The target was a DUF1902 domain-containing protein from Gammaproteobacteria.

Target sequence: MQIPTEVASSVGQPRLASVSEPRHRALTVQLTLEPQRPRSRKPHQARTVIEAHCLKPFEMEQQNNGDYHIEVPATSDEQLDEMMDDLIDETHRIASDKACWVETLITDPATGQAWD

Starting minibinder sequence: QDLVRIKIYFSRRRAGRRERHVLEQTARVPDFEADPLAVVERVIDQLEDEIRERLREAAGGEAEERVVRVKLRVLVLVDGRWEVYRVTRTLPLQ

Here is the predicted structure of the unmutated complex.
């Protein structure tokens, strides 16, 4: 849950940025899936797998409009970027396994930052 | 040295919307595990003309941009699993 706070020793200076505690970033995921063939049920199957493997580990909650809310524990903006790029990559991998096209847009509604 | 299936998803933004494309191909990818990104870059180089043609066609005669920034995800089927590589290219759209 928490990262221990450790003070790193440095000559003649306070150590103010040694360890950051993880912050849960509240993000919105918009997931569009389309089959390569009309009337296929593959997008539903791909969505189910994406929910289970990619989103539920981040305390997924589906909103009324069909978008997802997730909570992502990241210690830095750089870590968050990597985690979101990896999540999006995985949605592409799953969609490809199911012969689907996917668009994944992740936004931070507090800042307007986005990943795709 | 085996032939593998490759998917290239590529996209750009146009008029506030994400324009999406895909190409599929079978390619020989020797030494993929030794330097996967180098192989991926070579595949993109080989397909650059087709990528540019697809982007021009989607633009439908709109000639607003001379250079376009394209985000690519290259998927390679290795040992029954898709591996994903991210690449960004700046391409002349002429």
């Amino acid at each position: 849950m928490q990262i221990p706070t450790e003070v790193a020793s440095s000559v003649g200076q306070p150590r103010l940025a040694s360890v950051s505690e993880p912050r849960h970033r509240a993000l919105t995921v918009q997931l569009t899936l389309e089959p390569q063939r009309p009337r296929s049920r593959k997008p539903h199957q791909a969505r189910t797998v994406i929910e289970a493997h990619c989103l539920k580990p981040f305390e997924m909650e589906q909103q009324n409009n069909g978008d997802y809310h997730i909570e992502v524990p990241a210690t830095s903006d750089e870590q968050l970027d990597e985690m979101m790029d990896d999540l999006i990559d995985e949605t592409h991998r799953i969609a490809s396994d199911k012969a689907c096209w996917v668009e994944t847009l992740i936004t931070d509604p507090a800042t307007g930052q986005a990943w795709d | 040295q085996d032939l593998v299936r490759i998917k290239i998803y590529f996209s750009r933004r146009r008029a506030g919307r994400r324009e999406r494309h895909v190409l599929e191909q079978t390619a020989r990818v020797p030494d993929f595990e030794a330097d996967p990104l180098a192989v991926v870059e070579r595949v993109i180089d080989q397909l650059e003309d087709e990528i540019r043609e697809r982007l021009r066609e989607a633009a439908g005669g709109e000639a607003e941009e001379r250079v376009v920034r394209v985000k690519l995800r290259v998927l390679v089927l290795v040992d029954g699993r898709w591996e994903v590589y991210r690449v960004t290219r700046t391409l002349p759209l002429q």

All structures and binding outcomes were computed predictions, not laboratory measurements.

## Mutant 1: position 75

The first change was L to Y at position 75, in the binder's third strand, where leucine packed against the target's helical H92. The predicted hold was far looser than that of the baseline, the best design so far, and the change was dropped. No reliable pose emerged. The larger, more polar ring may not have fitted against the helix.

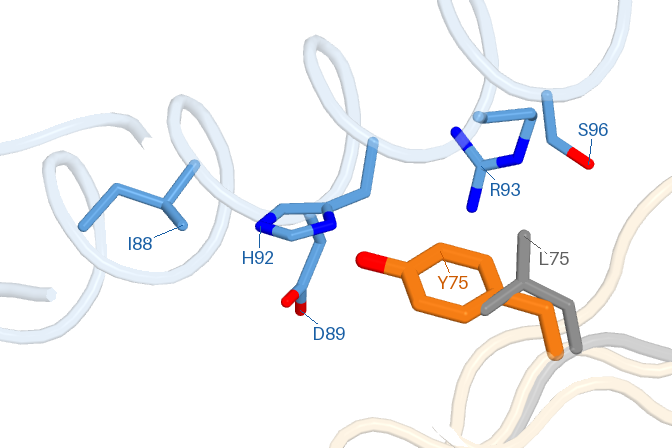
L to Y at binder position 75 beside target I88, D89, H92, R93 and S96, with the old side chain gray, the new one orange and target residues blue. Each close-up shows one of several predicted models, with close polar atoms joined by dashes; the discussion ignores those that don't recur across predictions.

## Mutant 2: positions 24 and 84

This mutant combined E to M at position 24 with V to Q at position 84. E24, in the second strand, grazed target Q36, while V84, in the fourth, lay against target D89 and R93. Predicted binding was far worse, and neither change was kept. The model could not place the binder with confidence. Glutamine may have disturbed the compact packing at 84, although the methionine could also have been responsible.

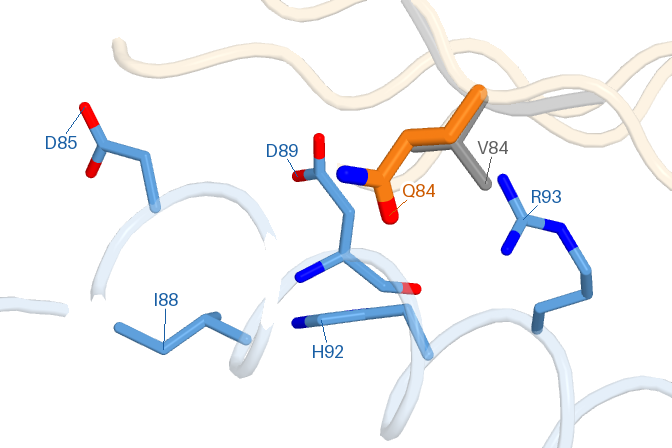
V to Q at position 84, laid onto the earlier pose, with target D85, I88, D89, H92 and R93.

## Mutant 3: positions 24 and 53

Next came E to Q at position 24, at the light contact with target Q36, and E to R at position 53, a helix site with no lasting target contact. The resulting binder was predicted to grip more firmly and became the baseline. Q24 packed on target W101, binder R20 gained packing on target E103, and R53 stayed off the interface. A neutral amide plausibly suited the tryptophan better than a carboxylate did, but both changes also made the binder less negative toward an acidic surface.

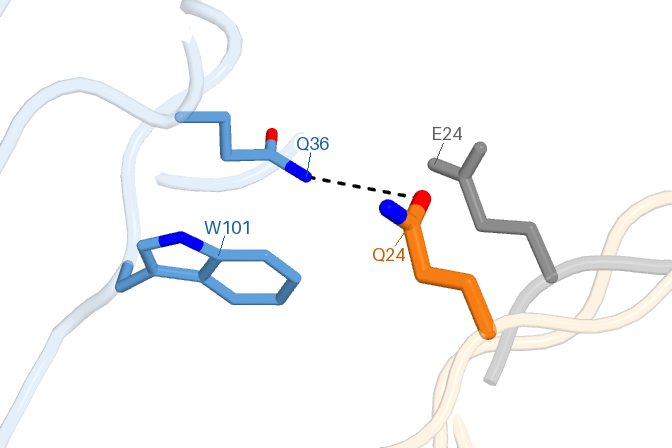
E to Q at position 24, with target Q36 and W101.

## Mutant 4: positions 75 and 84

L to D at position 75 was paired with V to P at position 84, replacing residues that rested on target H92 and on target D89 and R93, respectively. The modelled hold was far looser, so the baseline stood. No dependable complex formed in the model. Aspartate put a charge at a packing site and proline removed a backbone hydrogen-bond donor from a strand, so either could have been harmful.

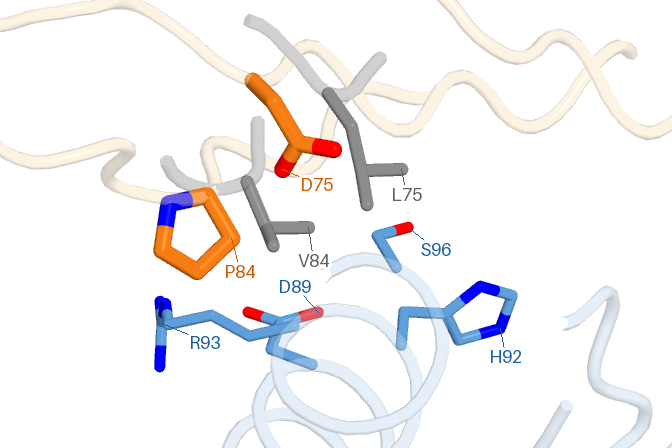
V to P at position 84 and L to D at position 75, laid onto the earlier pose, with target D89, H92, R93 and S96.

## Mutant 5: positions 22 and 66

The changes were V to P at position 22, where the second strand packed on target W101, and R to E at position 66, in a loop without steady target contacts. Binding was predicted to exceed the baseline's, and both were carried forward. The pose shifted and P22 packed on target E103, while binder R5 took over from K7 the contacts with target S96 and W101. Proline may have reshaped the strand favorably, though its effect was not separated from the loop's charge reversal.

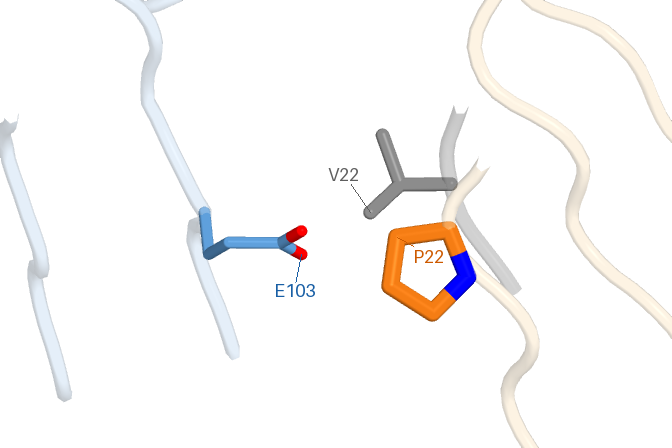
V to P at position 22 beside target E103, with the old binder laid onto the new pose.

## Mutant 6: position 7

K to N at position 7 replaced a first-strand lysine that now packed on target H92 and hydrogen-bonded to the backbone of target V102. The predicted grip was firmer, making this the new baseline. The pose moved again, and N7 hydrogen-bonded to target S96 and packed on W101, in place of binder R5. Binder Y9 gained packing on target H92 and W101 and a bond to the V102 backbone. The shorter side chain probably reached the serine while leaving room for the tyrosine.

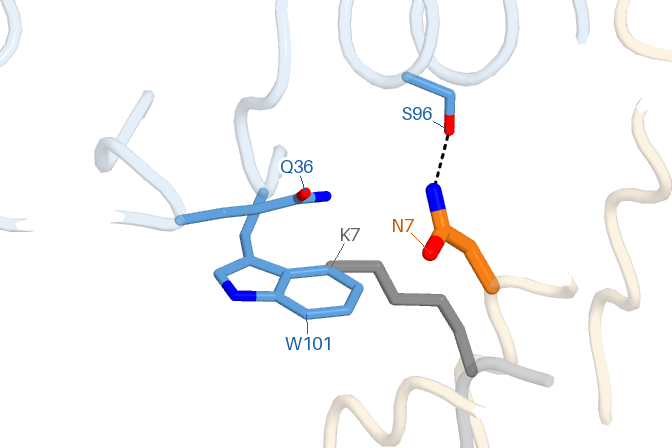
K to N at position 7 with target Q36, S96 and W101, the old binder laid onto the new pose.

## Mutant 7: position 23

L to V at position 23 shortened a second-strand residue that only brushed target W101. The computed hold was far looser, and leucine was retained. V23 made no steady contact, and the binder lost the links from N7 to target S96, Y9 to target V102 and R20 to target D116. New salt bridges to target E82 and D85 did not compensate. Leucine may have helped to position its neighbors.

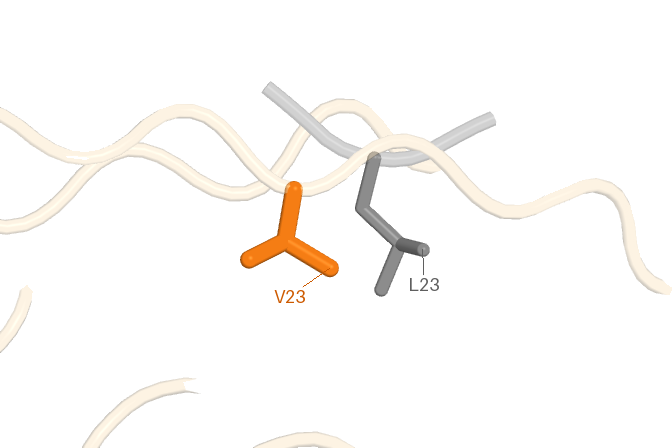
L to V at position 23, with the old binder laid onto the new pose.

## Mutant 8: positions 23 and 90

L to I at position 23, at the fringe of target W101, accompanied T to N at position 90, a fourth-strand site off the interface. Predicted binding fell below the baseline's, and both were discarded. Neither new residue engaged the target. Binder K71 and R73 gained bonds to target D116 and D85, respectively, but Y9 lost its hydrogen bond and packing with target V102, perhaps the costlier side of the exchange.

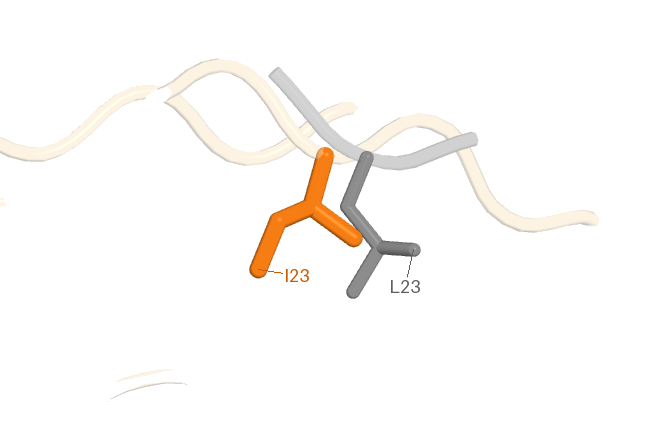
L to I at position 23, with no target residue close enough to draw.

## Mutant 9: position 23

L to F at position 23 substituted an aromatic ring for the leucine that skimmed target W101. This binder was expected to grip less firmly and was not kept. F23 found no stable contact, and binder P22 lost the packing it had by then made on W101, although K71 and R73 bridged to target D85. Extra hydrophobic bulk apparently could not substitute for leucine's shape.

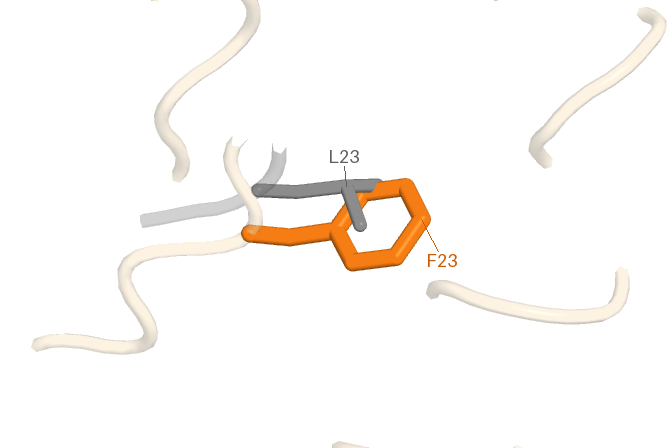
L to F at position 23, with the old binder laid onto the new pose.

## Mutant 10: positions 24 and 39

Q to E at position 24 came with V to A at position 39. Q24 hydrogen-bonded to target Q36 and packed on W101, whereas the helical V39 had no regular target partner. The predicted hold loosened, and the baseline remained. E24 kept the packing but not the hydrogen bond, and binder P22 left W101. This agreed with mutant 3 in suggesting a preference for the amide, though the alanine might have weakened the binder's fold.

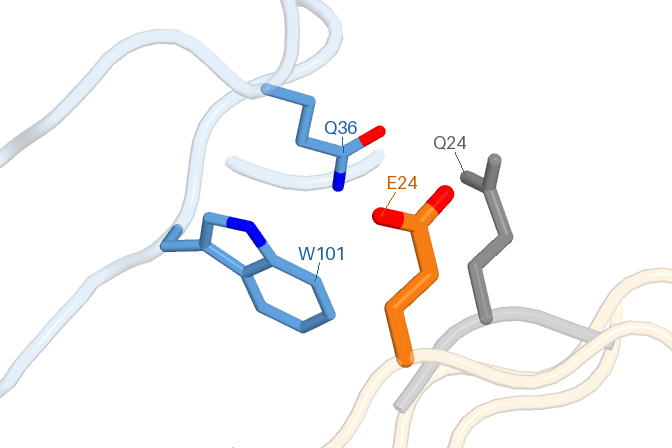
Q to E at position 24, with target Q36 and W101.

## Mutant 11: position 23

L to I at position 23, beside target W101, was now made alone. Modelled binding was worse than the baseline's, so it was set aside. I23 had no steady contact, binder Y9 lost packing on target W101 and V102, and P22 also left W101. Isoleucine thus sufficed for a decline without the second change in mutant 8, possibly because branching near the backbone disturbed the strand.

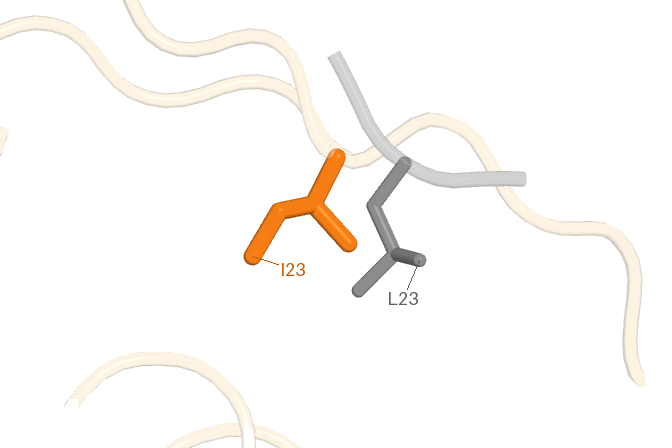
L to I at position 23, with the old binder laid onto the new pose.

## Mutant 12: positions 18 and 73

This mutant carried R to M at position 18 and R to F at position 73. R18, in the second strand, formed a salt bridge with target D116. R73, in the third, packed on target I88 and H92, bridged to D89 and hydrogen-bonded to the D116 backbone. The predicted grip was far weaker, and both arginines stayed. M18 lost contact, while F73 packed on I88, H92 and D116 without polar bonds. Removing two positive charges from this acidic surface was the likely cost.

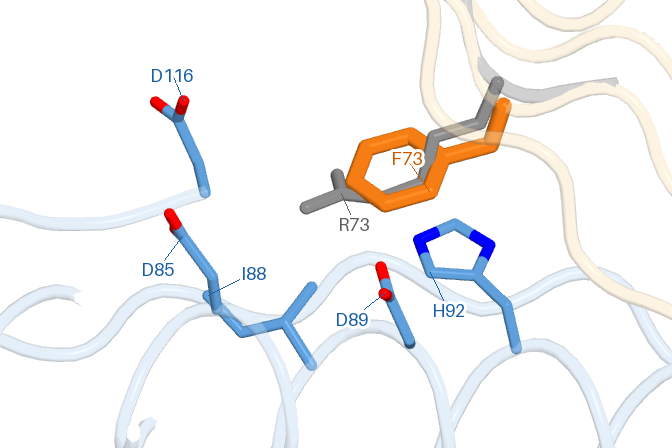
R to F at position 73, with target D85, I88, D89, H92 and D116.

## Mutant 13: positions 73 and 82

R to Y at position 73, again at the bridge to target D89, was joined by W to S at position 82, where the fourth-strand tryptophan covered target R93, S96 and D97. The computed hold was far looser, and the pair was rejected. The binder had no convincing placement. Loss of the charge, the broad ring or both could have accounted for this.

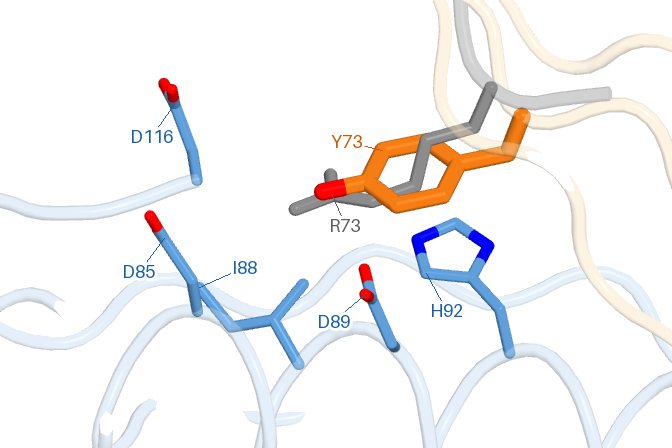
R to Y at position 73, with target D85, I88, D89, H92 and D116.

## Mutant 14: positions 20 and 22

The second strand received R to M at position 20 and P to F at position 22. R20 formed salt bridges with target E103 and D116, and P22 packed on target W101. Predicted binding was about equal to the baseline's, and the mutant was not adopted. M20 packed on E103 and F22 on W101. Either the bridges contributed little or the new packing offset their loss.

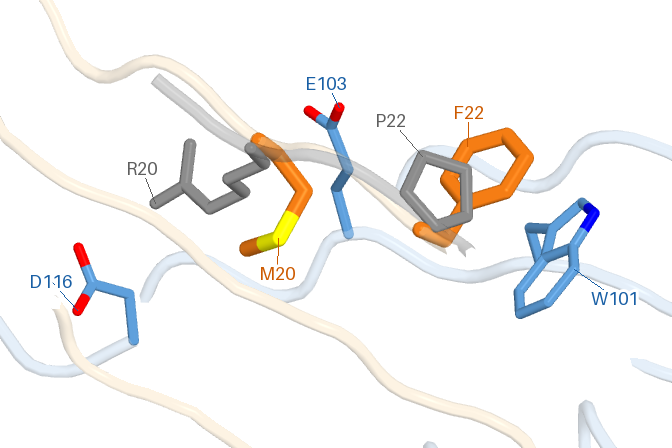
R to M at position 20 and P to F at position 22, with target W101, E103 and D116.

## Mutant 15: positions 20 and 62

R to Q at position 20, replacing the arginine paired with target E103 and D116, was combined with E to A at position 62, a loop site outside the interface. The binder was predicted to grip more firmly and became the baseline. Q20 hydrogen-bonded to the backbone of target V102, while A62 made no steady contact. A backbone bond may have been worth more than the flexible salt bridges, though removing the negative charge at 62 could also have helped.

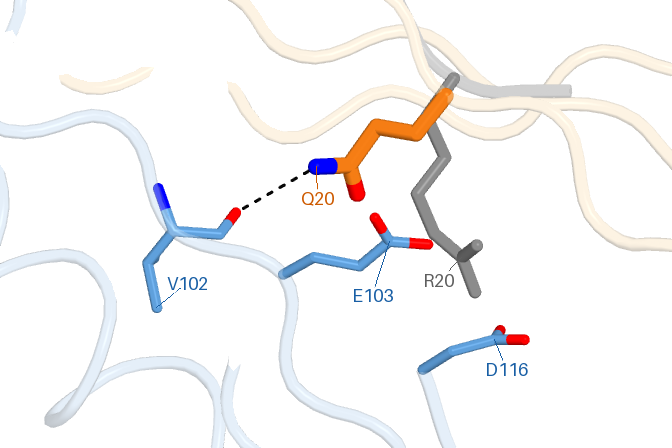
R to Q at position 20, with target V102, E103 and D116.

## Mutant 16: positions 15 and 17

A to G at position 15, in a loop, and R to K at position 17, in the second strand, altered residues with no persistent target contacts. The predicted hold was looser, and neither was kept. The new residues also stayed clear of the target, and binder R73 gained a bridge to target D85. The contacts did not explain the decline.

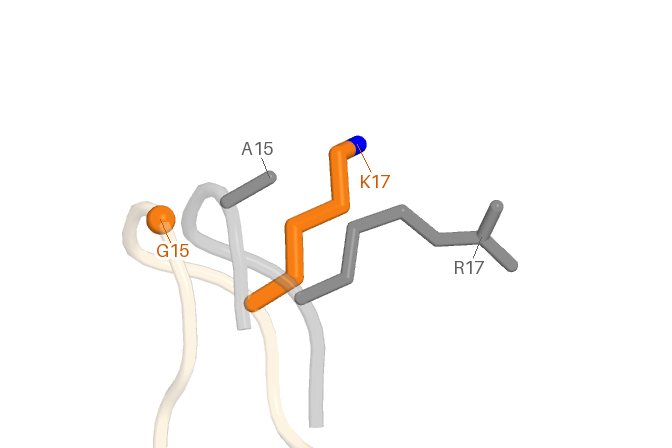
A to G at position 15 and R to K at position 17, with no target residue close enough to draw.

## Mutant 17: position 23

L to N at position 23 put a polar residue at the slight contact with target W101. Predicted binding was far worse, leaving the baseline unchanged. N23 did not engage the target, and the pose shifted. Despite some new contacts, the binder lost those from N7 to target S96, Y9 to target W101 and Q20 to target V102. As with the other replacements here, the effect seemed indirect.

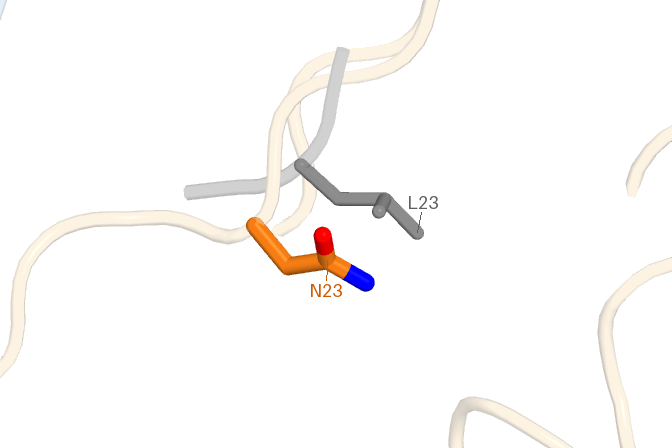
L to N at position 23, with the old binder laid onto the new pose.

## What the predictions favored

Mutant 15 was the best design, with a confidently modelled interface and predicted binding far better than at the start. It carried N7, Q20, P22, Q24, R53, A62 and E66.

Final sequence: QDLVRINIYFSRRRAGRREQHPLQQTARVPDFEADPLAVVERVIDQLEDEIRRRLREAAGGAAEEEVVRVKLRVLVLVDGRWEVYRVTRTLPLQ

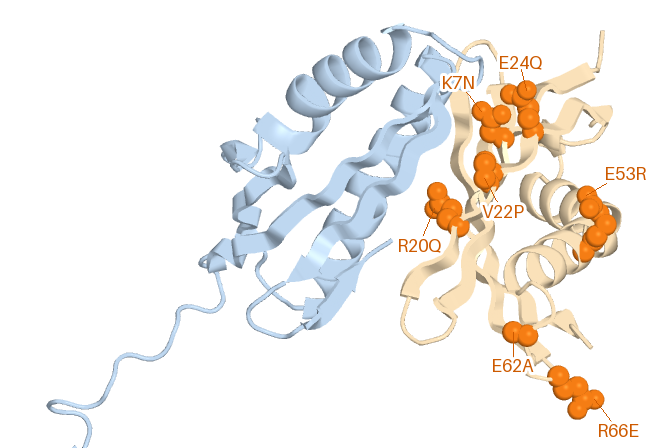
The final complex, with the target pale blue, the binder pale orange and side chains that differ from the start as orange spheres.

Around the target's W101 and V102, the predictions favored neutral side chains that packed or hydrogen-bonded. Binder N7, Y9, P22 and Q24 all packed on W101. N7 and Q24 also bonded to target S96 and Q36, respectively, and Y9 and Q20 to the V102 backbone. Of the retained changes, only N7 was tested alone.

Along the target helix, they favored nonpolar packing from binder L75, V84 and the large ring of W82. Positive side chains met the acidic groups, with binder R73 and R86 at target D89, R86 also at D85 and D86, and binder R13, R18 and K71 at target D116.

The predictions argued against tyrosine at 75 and against any tested replacement of L23, despite its minimal contact. Less certainly, because the changes came in pairs, they disfavored glutamate at 24, aspartate at 75, glutamine or proline at 84, and loss of R18, R73 or W82. Extra salt bridges to target D85 did not make up for disturbed contacts around W101 and V102.